Editing a minibinder against a bacterial glutaredoxin family protein

The target, a bacterial glutaredoxin family protein: MAEVIVYSADWCGDCVRAKNFLREHNIPFEERNIMMDAKLAEEVVQYNIEAGLGPKRRIPIILHQGNILSEPSNDELAEEFGIRL

The starting binder, 69 residues long: SREELYDYFVRRADELAPDMDEEFKKLLKFMIQVILDSSRDEEDAKRRFDESIGKFIEEYKRVKGLLDN

Computed backbone of the complex, before any changes:
């Protein structure tokens, strides 16, 4: 079972970039493709609110150890996962 | 304006994929907002929309085919 969850869509360049970063560093994740169910897109909005950004439509949302990362940069991903760049 | 650009993208999508259901429309609005939030200006937003809309439509149709057994 993956302990990292990624809300994403294949049309989203930032999502592709973030997933590639995770794969390059051997971090397994469960993908929740928002195109599969519009409820997942609604969950994205709620996670952005919980992260303090308001009802913004920012993807990817990455959940790890109770943390919510909204549209994280590769530097922010490295910090979250303890990766030296 | 942001509102005018949003309406433009909605019309463009309706022309490209008419008669789509309400779930498509919800996801389309979400994608458009993502683009508008990420773009530096109108030209950048239009470029991002043009790059994304075809992928969006194809992805939706593929996913609905899998879900509509």
């Amino acid at each position: 079972m993956a302990e990292v969850i990624v809300y994403s869509a294949d049309w989203c360049g930032d999502c592709v970039r973030a997933k590639n970063f995770l794969r390059e560093h051997n971090i397994p994740f469960e993908e929740r493709n928002i195109m599969m169910d519009a409820k997942l897109a609604e969950e994205v909005v709620q996670y952005n609110i919980e992260a303090g950004l308001g009802p913004k439509r920012r993807i990817p949302i990455i959940l790890h150890q109770g943390n919510i990362l909204s549209e994280p940069s590769n530097d922010e991903l490295a910090e979250e996962f303890g990766i030296r760049l | 304006s942001r509102e005018e650009l949003y309406d433009y993208f909605v019309r463009r999508a309706d022309e490209l994929a008419p008669d789509m259901d309400e779930e498509f429309k919800k996801l389309l609005k979400f994608m458009i907002q993502v683009i508008l939030d990420s773009s530096r200006d109108e030209e950048d937003a239009k470029r991002r929309f043009d790059e994304s809309i075809g992928k969006f439509i194809e992805e939706y149709k593929r996913v609905k085919g899998l879900l509509d057994n």

The site ran from the target's Asp10 and Trp11, across a largely nonpolar patch around Ile34 and Met35, to Arg57 and Ile59. The binder met it with its second and third helices. All the structures and binding effects here came from computation rather than experiment. Each mutant was built on the best design so far, which we call the baseline.

1. In the Phe30→Arg, Phe56→Val mutant, predicted recognition of the target was far poorer than in the baseline. Phe30 had rested against the target's Ile34, Ala41, Val44, Arg57 and Ile59, and Phe56 against its Trp11 and Met35. No reliable pose emerged, perhaps because one edit put a charge among nonpolar groups while the other removed bulk.

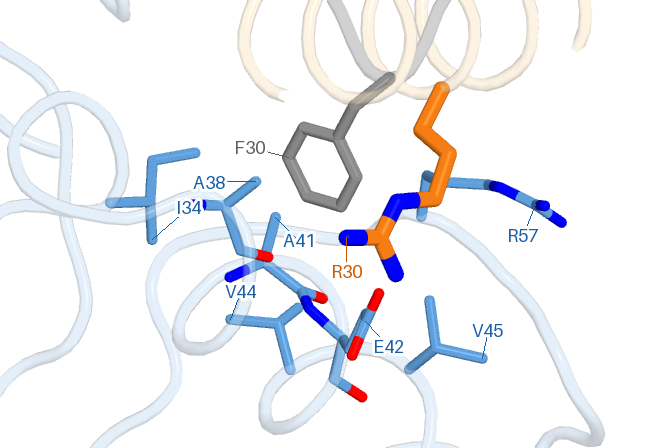
Phe30→Arg, overlaid on the baseline pose near target Ile34, Val44 and Arg57, with the old side chain gray, the new one orange and target residues blue. These views use one predicted model apiece and draw its polar contacts as dashes; the text goes by what most predictions agree on, which may be fewer bonds.

2. Versus the baseline, Phe30→Met with Phe56→Trp was predicted to bind far worse. Both side chains stayed hydrophobic, yet the binder again found no convincing placement. Shape probably mattered too, although we could not separate the edits.

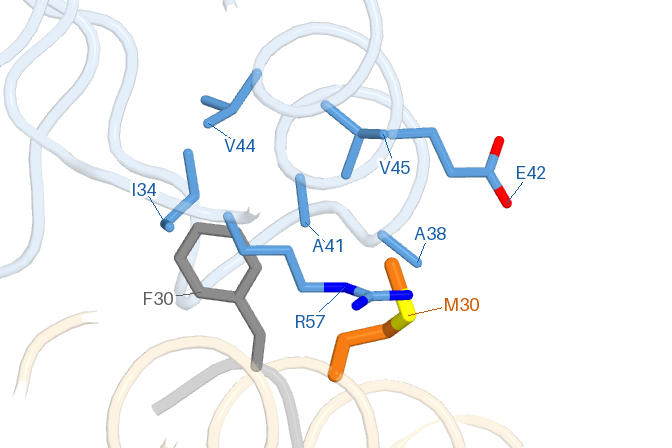
Phe30→Met beside target Ile34, Ala41, Val44 and Arg57.

3. The binder bearing Lys55→Asn and Glu59→Ala was expected to stick less well than the baseline. Position 55 still touched the target's Trp11. Alanine, however, could not make Glu59's hydrogen bonds to target Asn33 and the backbone of Asp10 and Trp11. That loss plausibly outweighed any relief from removing a negative charge near Asp10.

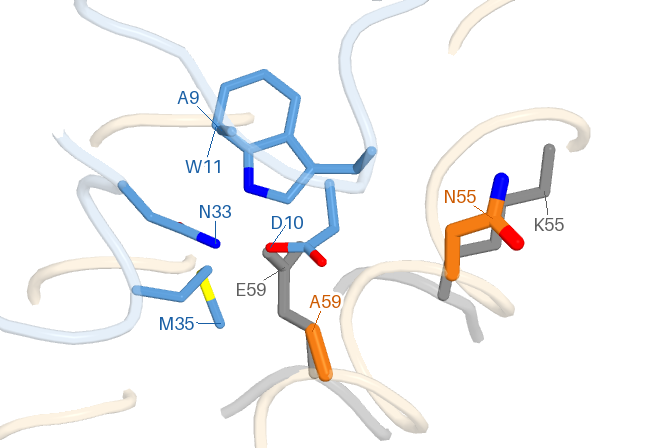
Glu59→Ala and Lys55→Asn near target Asp10, Trp11 and Asn33.

4. Predicted affinity improved after Asp7→Arg and Gln33→Asp. Position 7, in the first helix, had no lasting target contact before or after. Asp33 lay against the target's Arg57 as glutamine had, but now offered an opposite charge. That was the likelier explanation, though it was not tested alone. Both edits entered the baseline.

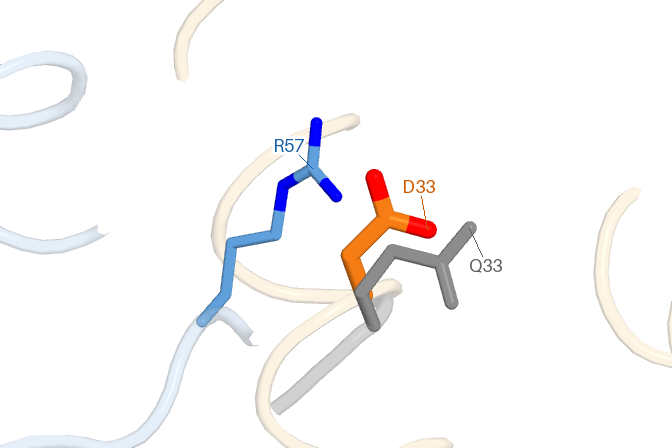
Gln33→Asp beside target Arg57.

5. With Ser52→Thr and Glu59→Asn, modelled recognition was poorer than in the baseline. Thr52 leaned on the target's Trp11, which serine had only grazed. Asn59, shorter than glutamate and uncharged, kept contact with target Asp10 and Met35 but lost the hydrogen bonds, again a likely cost.

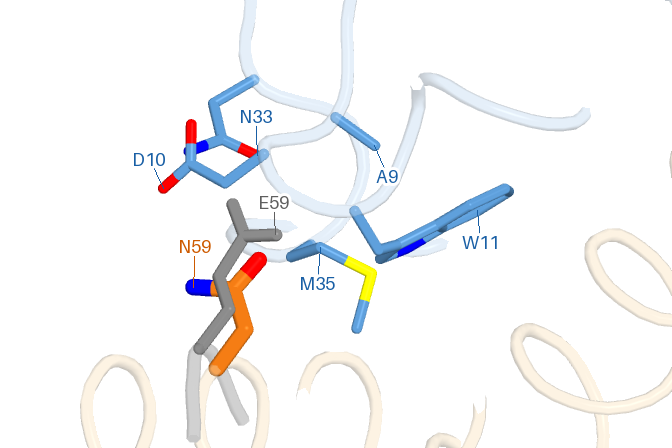
Glu59→Asn near target Asp10, Trp11, Asn33 and Met35.

6. Against the baseline, Met31→Val with Asp37→Glu was computed to bind far worse. Val31 still touched the target's Trp11. Glu37 kept the hydrogen bond to target Arg57's backbone and also reached Lys56, while binder Val34 lost target Ile59. These small shifts did not explain so large a drop.

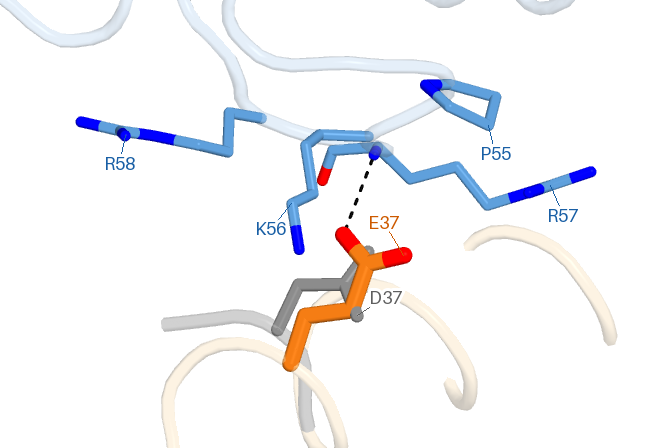
The binder's Asp37→Glu beside target Lys56 and Arg57.

7. The binder bearing Ser38→Lys was predicted to stick better than the baseline. Serine had scarcely reached the target's Glu71, whereas the long, positive lysine formed salt bridges with both Glu71 and Asp14. These apparently outweighed the loss of binder Asp37's hydrogen bond to the target backbone. This single edit was carried forward.

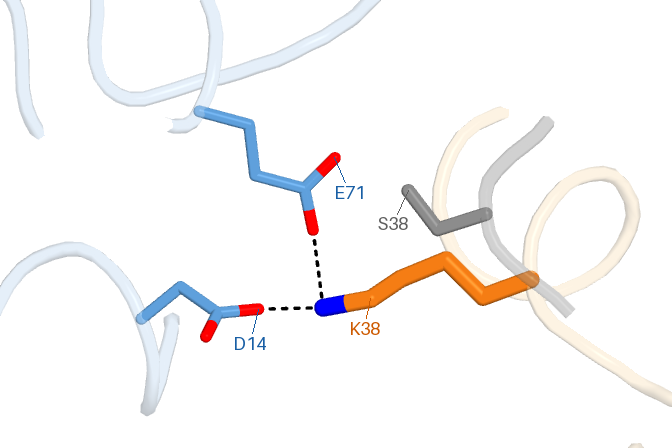
Ser38→Lys with target Asp14 and Glu71.

8. Expected affinity fell steeply after Leu27→Glu and Asp33→Asn. Leu27 had nestled against the target's Met35 and Ala38, but glutamate only brushed Met35. Neutral Asn33 gave up the salt bridge that Asp33 made with target Arg57 in the current baseline. Either loss could have contributed.

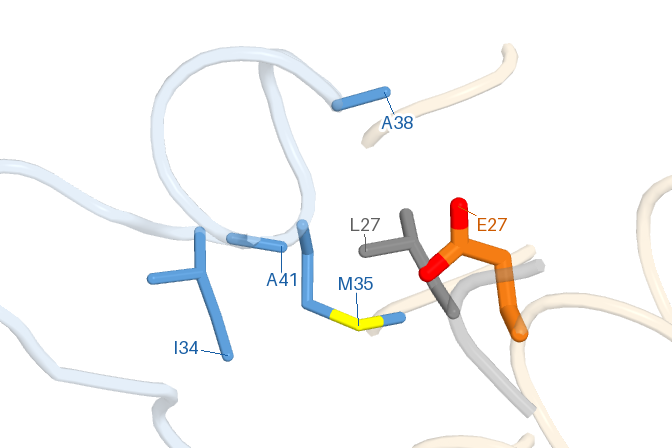
Leu27→Glu near target Met35 and Ala38.

9. In the Arg62→His, Lys64→Leu mutant, predicted recognition was poorer than in the baseline. Arg62 had formed a salt bridge with the target's Asp10, and Lys64 a hydrogen bond to the backbone of its Met36. Neither replacement held a contact, suggesting that long, positive side chains suited this end of the third helix.

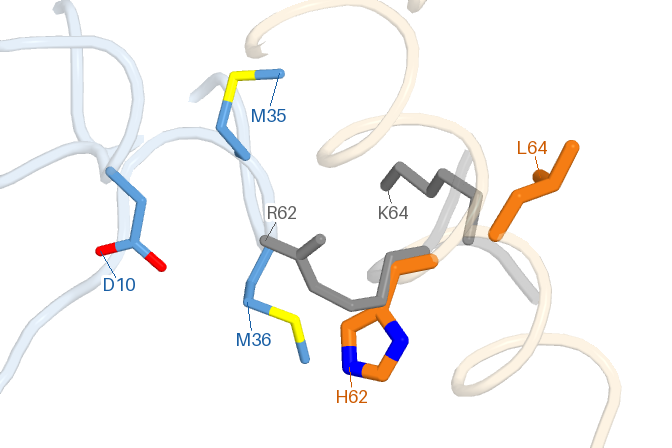
Lys64→Leu and Arg62→His near target Asp10 and Met36.

10. Compared with the baseline, Lys55→Phe with Glu59→Gln was modelled as binding far worse. Phe55 touched the target's Asp10 as well as Trp11. Gln59 hydrogen-bonded to Asp10 but lost glutamate's bonds to the backbone and Asn33. An amide of the same length seemed unable to stand in for the carboxylate, though Phe55 may have shared the blame.

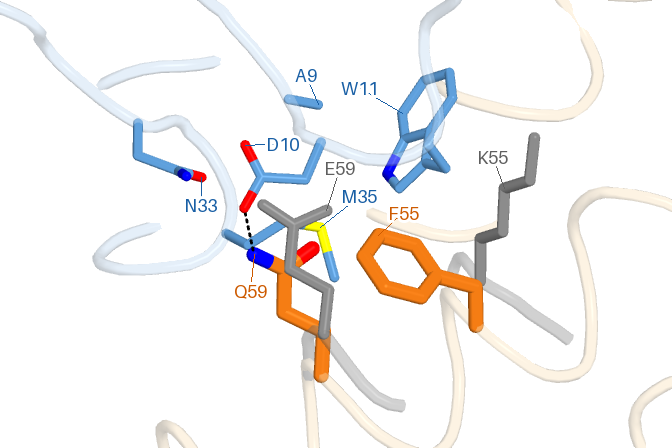
Glu59→Gln and Lys55→Phe near target Asp10, Trp11 and Asn33.

11. The binder bearing Leu27→Arg and Phe56→Met was expected to stick less well than the baseline. Met56 kept contact with the target's Trp11 and Met35. Arg27 added hydrogen bonds to the backbone of target Met35 and Met36, but binder Glu23 lost its hold on target Ala38. New hydrogen bonds did not guarantee a gain.

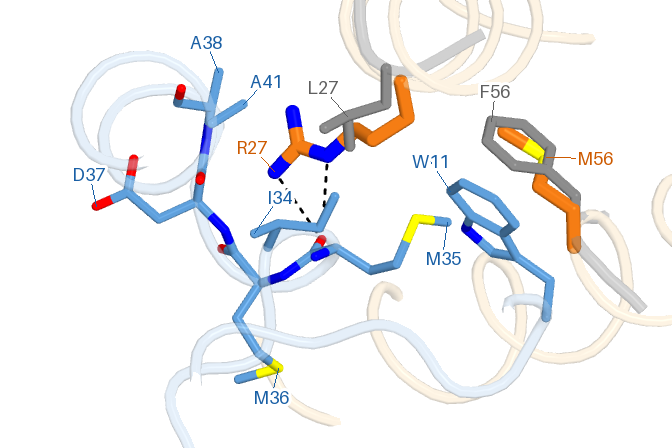
Leu27→Arg and Phe56→Met near target Trp11, Met35, Met36 and Ala38.

12. Computed affinity dropped sharply after Met31→Pro and Phe56→Asn. Both original residues had lain against the target's Trp11, and the mutant had no dependable pose. Proline probably disturbed the second helix, while asparagine offered little to a nonpolar surface.

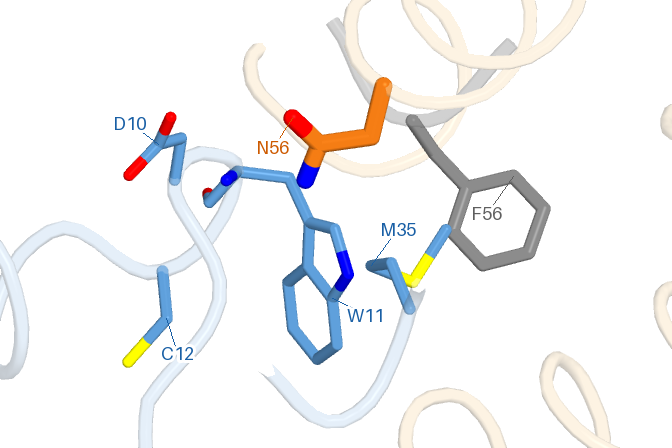
Phe56→Asn, overlaid on the baseline pose near target Trp11 and Met35.

13. With Glu23→Ile and Leu27→Ile, predicted recognition was far poorer than in the baseline. Ile23 left the interface, giving up glutamate's hydrogen bond to the backbone of target Ala38. Ile27 kept target Met35 but lost Ala38, perhaps because it branches closer to the backbone than leucine does.

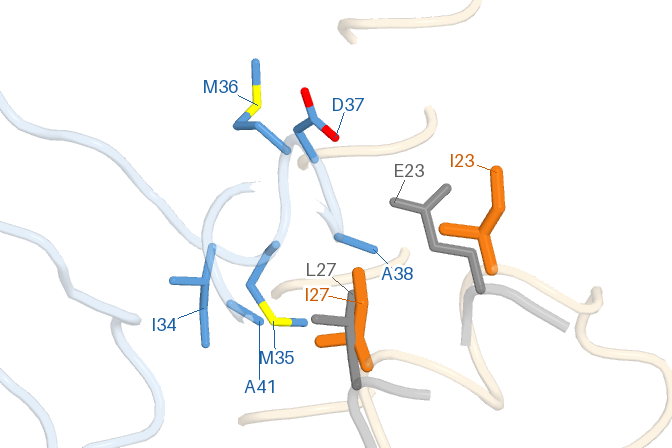
Leu27→Ile and Glu23→Ile near target Met35, Asp37 and Ala38.

14. Versus the baseline, Phe56→Met alone was predicted to bind about equally well. Methionine covered the target's Trp11 and Met35 as phenylalanine had, so a ring appeared dispensable here. This pointed to Leu27→Arg as the likely liability in mutant 11. The baseline kept Phe56.

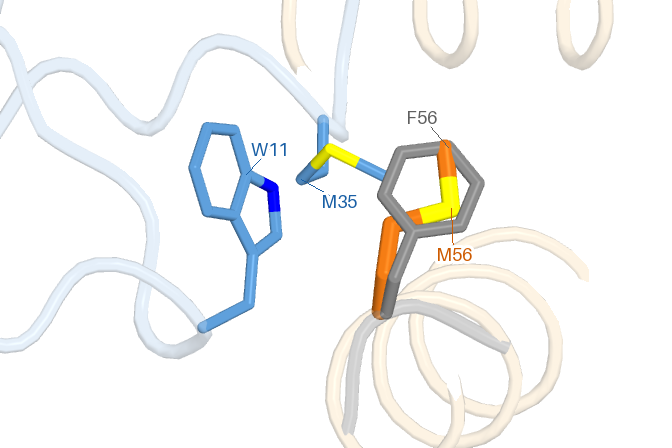
Phe56→Met beside target Trp11 and Met35.

15. The binder bearing Ser52→Met was expected to stick about as well as the baseline. The longer side chain settled against the target's Trp11, which serine hardly reached, but the extra contact brought no evident benefit. Ser52 stayed.

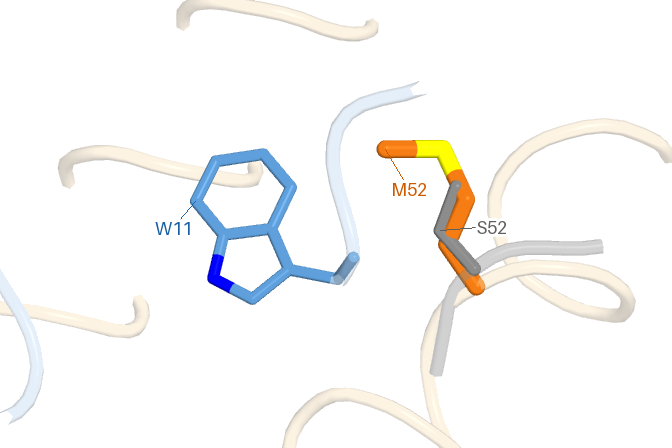
Ser52→Met beside target Trp11.

16. Predicted affinity was essentially unchanged after Val34→Ala. Alanine kept contact with the target's Arg57 and lost Trp11, which several other binder residues still covered, perhaps explaining the tolerance. The edit was not retained.

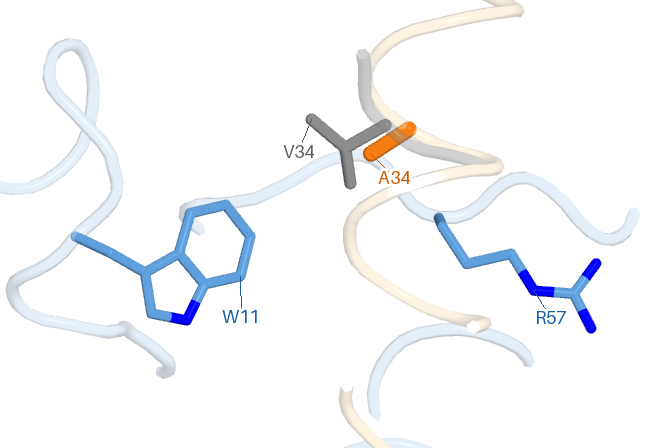
Val34→Ala near target Trp11 and Arg57.

17. In the Lys29→Ser, Glu58→His mutant, modelled recognition improved over the baseline. Lys29 had held a positive charge close to the target's Arg57, and serine replaced that likely repulsion with a hydrogen bond. Position 58 had no persistent target contact either way, so Ser29 was the more plausible cause, though it was never isolated. Both edits were kept.

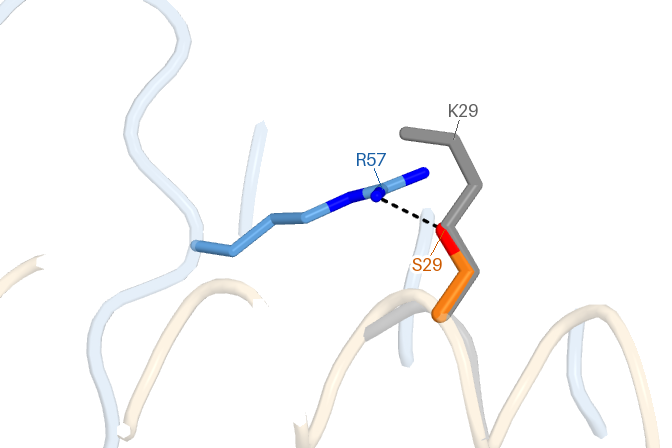
Lys29→Ser beside target Arg57.

That last mutant was the best overall, and was predicted to bind far better than the starting design, with a confidently modelled interface. It carried Asp7→Arg, Lys29→Ser, Gln33→Asp, Ser38→Lys and Glu58→His.

Its sequence: SREELYRYFVRRADELAPDMDEEFKKLLSFMIDVILDKSRDEEDAKRRFDESIGKFIHEYKRVKGLLDN

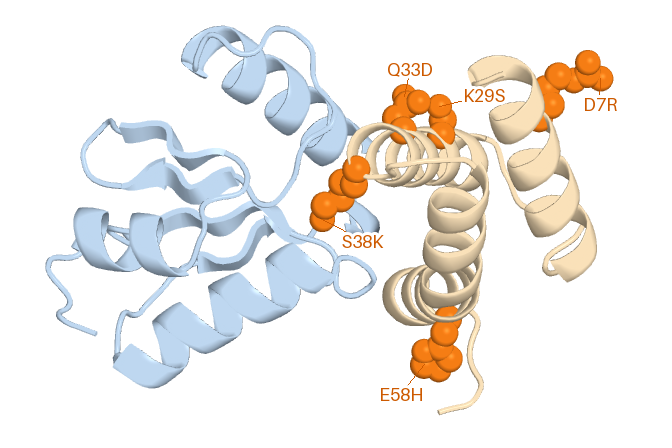
The final complex, with the target pale blue, the binder pale orange and side chains that differ from the start as orange spheres.

So what did this target want? The predictions favored a hydrophobic center: binder Phe30 against the target's Ile34, Ala41, Val44 and Ile59, Leu27 against its Met35 and Ala38, and Met31 with phenylalanine or methionine at 56 against its Trp11. Extra bulk at binder position 52 and less at 34 made little difference.

Around that center, they favored matched charges and hydrogen bonds. The target's Arg57 was best served by an acid at binder position 33 and a small polar residue at 29, its Asp14 and Glu71 by lysine at 38, and its Asp10 by arginine at 62. Binder Glu23, Glu59 and Lys64 supplied hydrogen bonds to the target backbone, and both glutamates appeared worth keeping despite nearby target acids.

The predictions argued against charges at binder positions 27 and 30, proline in the second helix, small side chains at 56, a positive charge facing target Arg57, and replacing Glu59. Most of those warnings came from paired edits, so they were less certain than the predicted gain from Lys38 alone.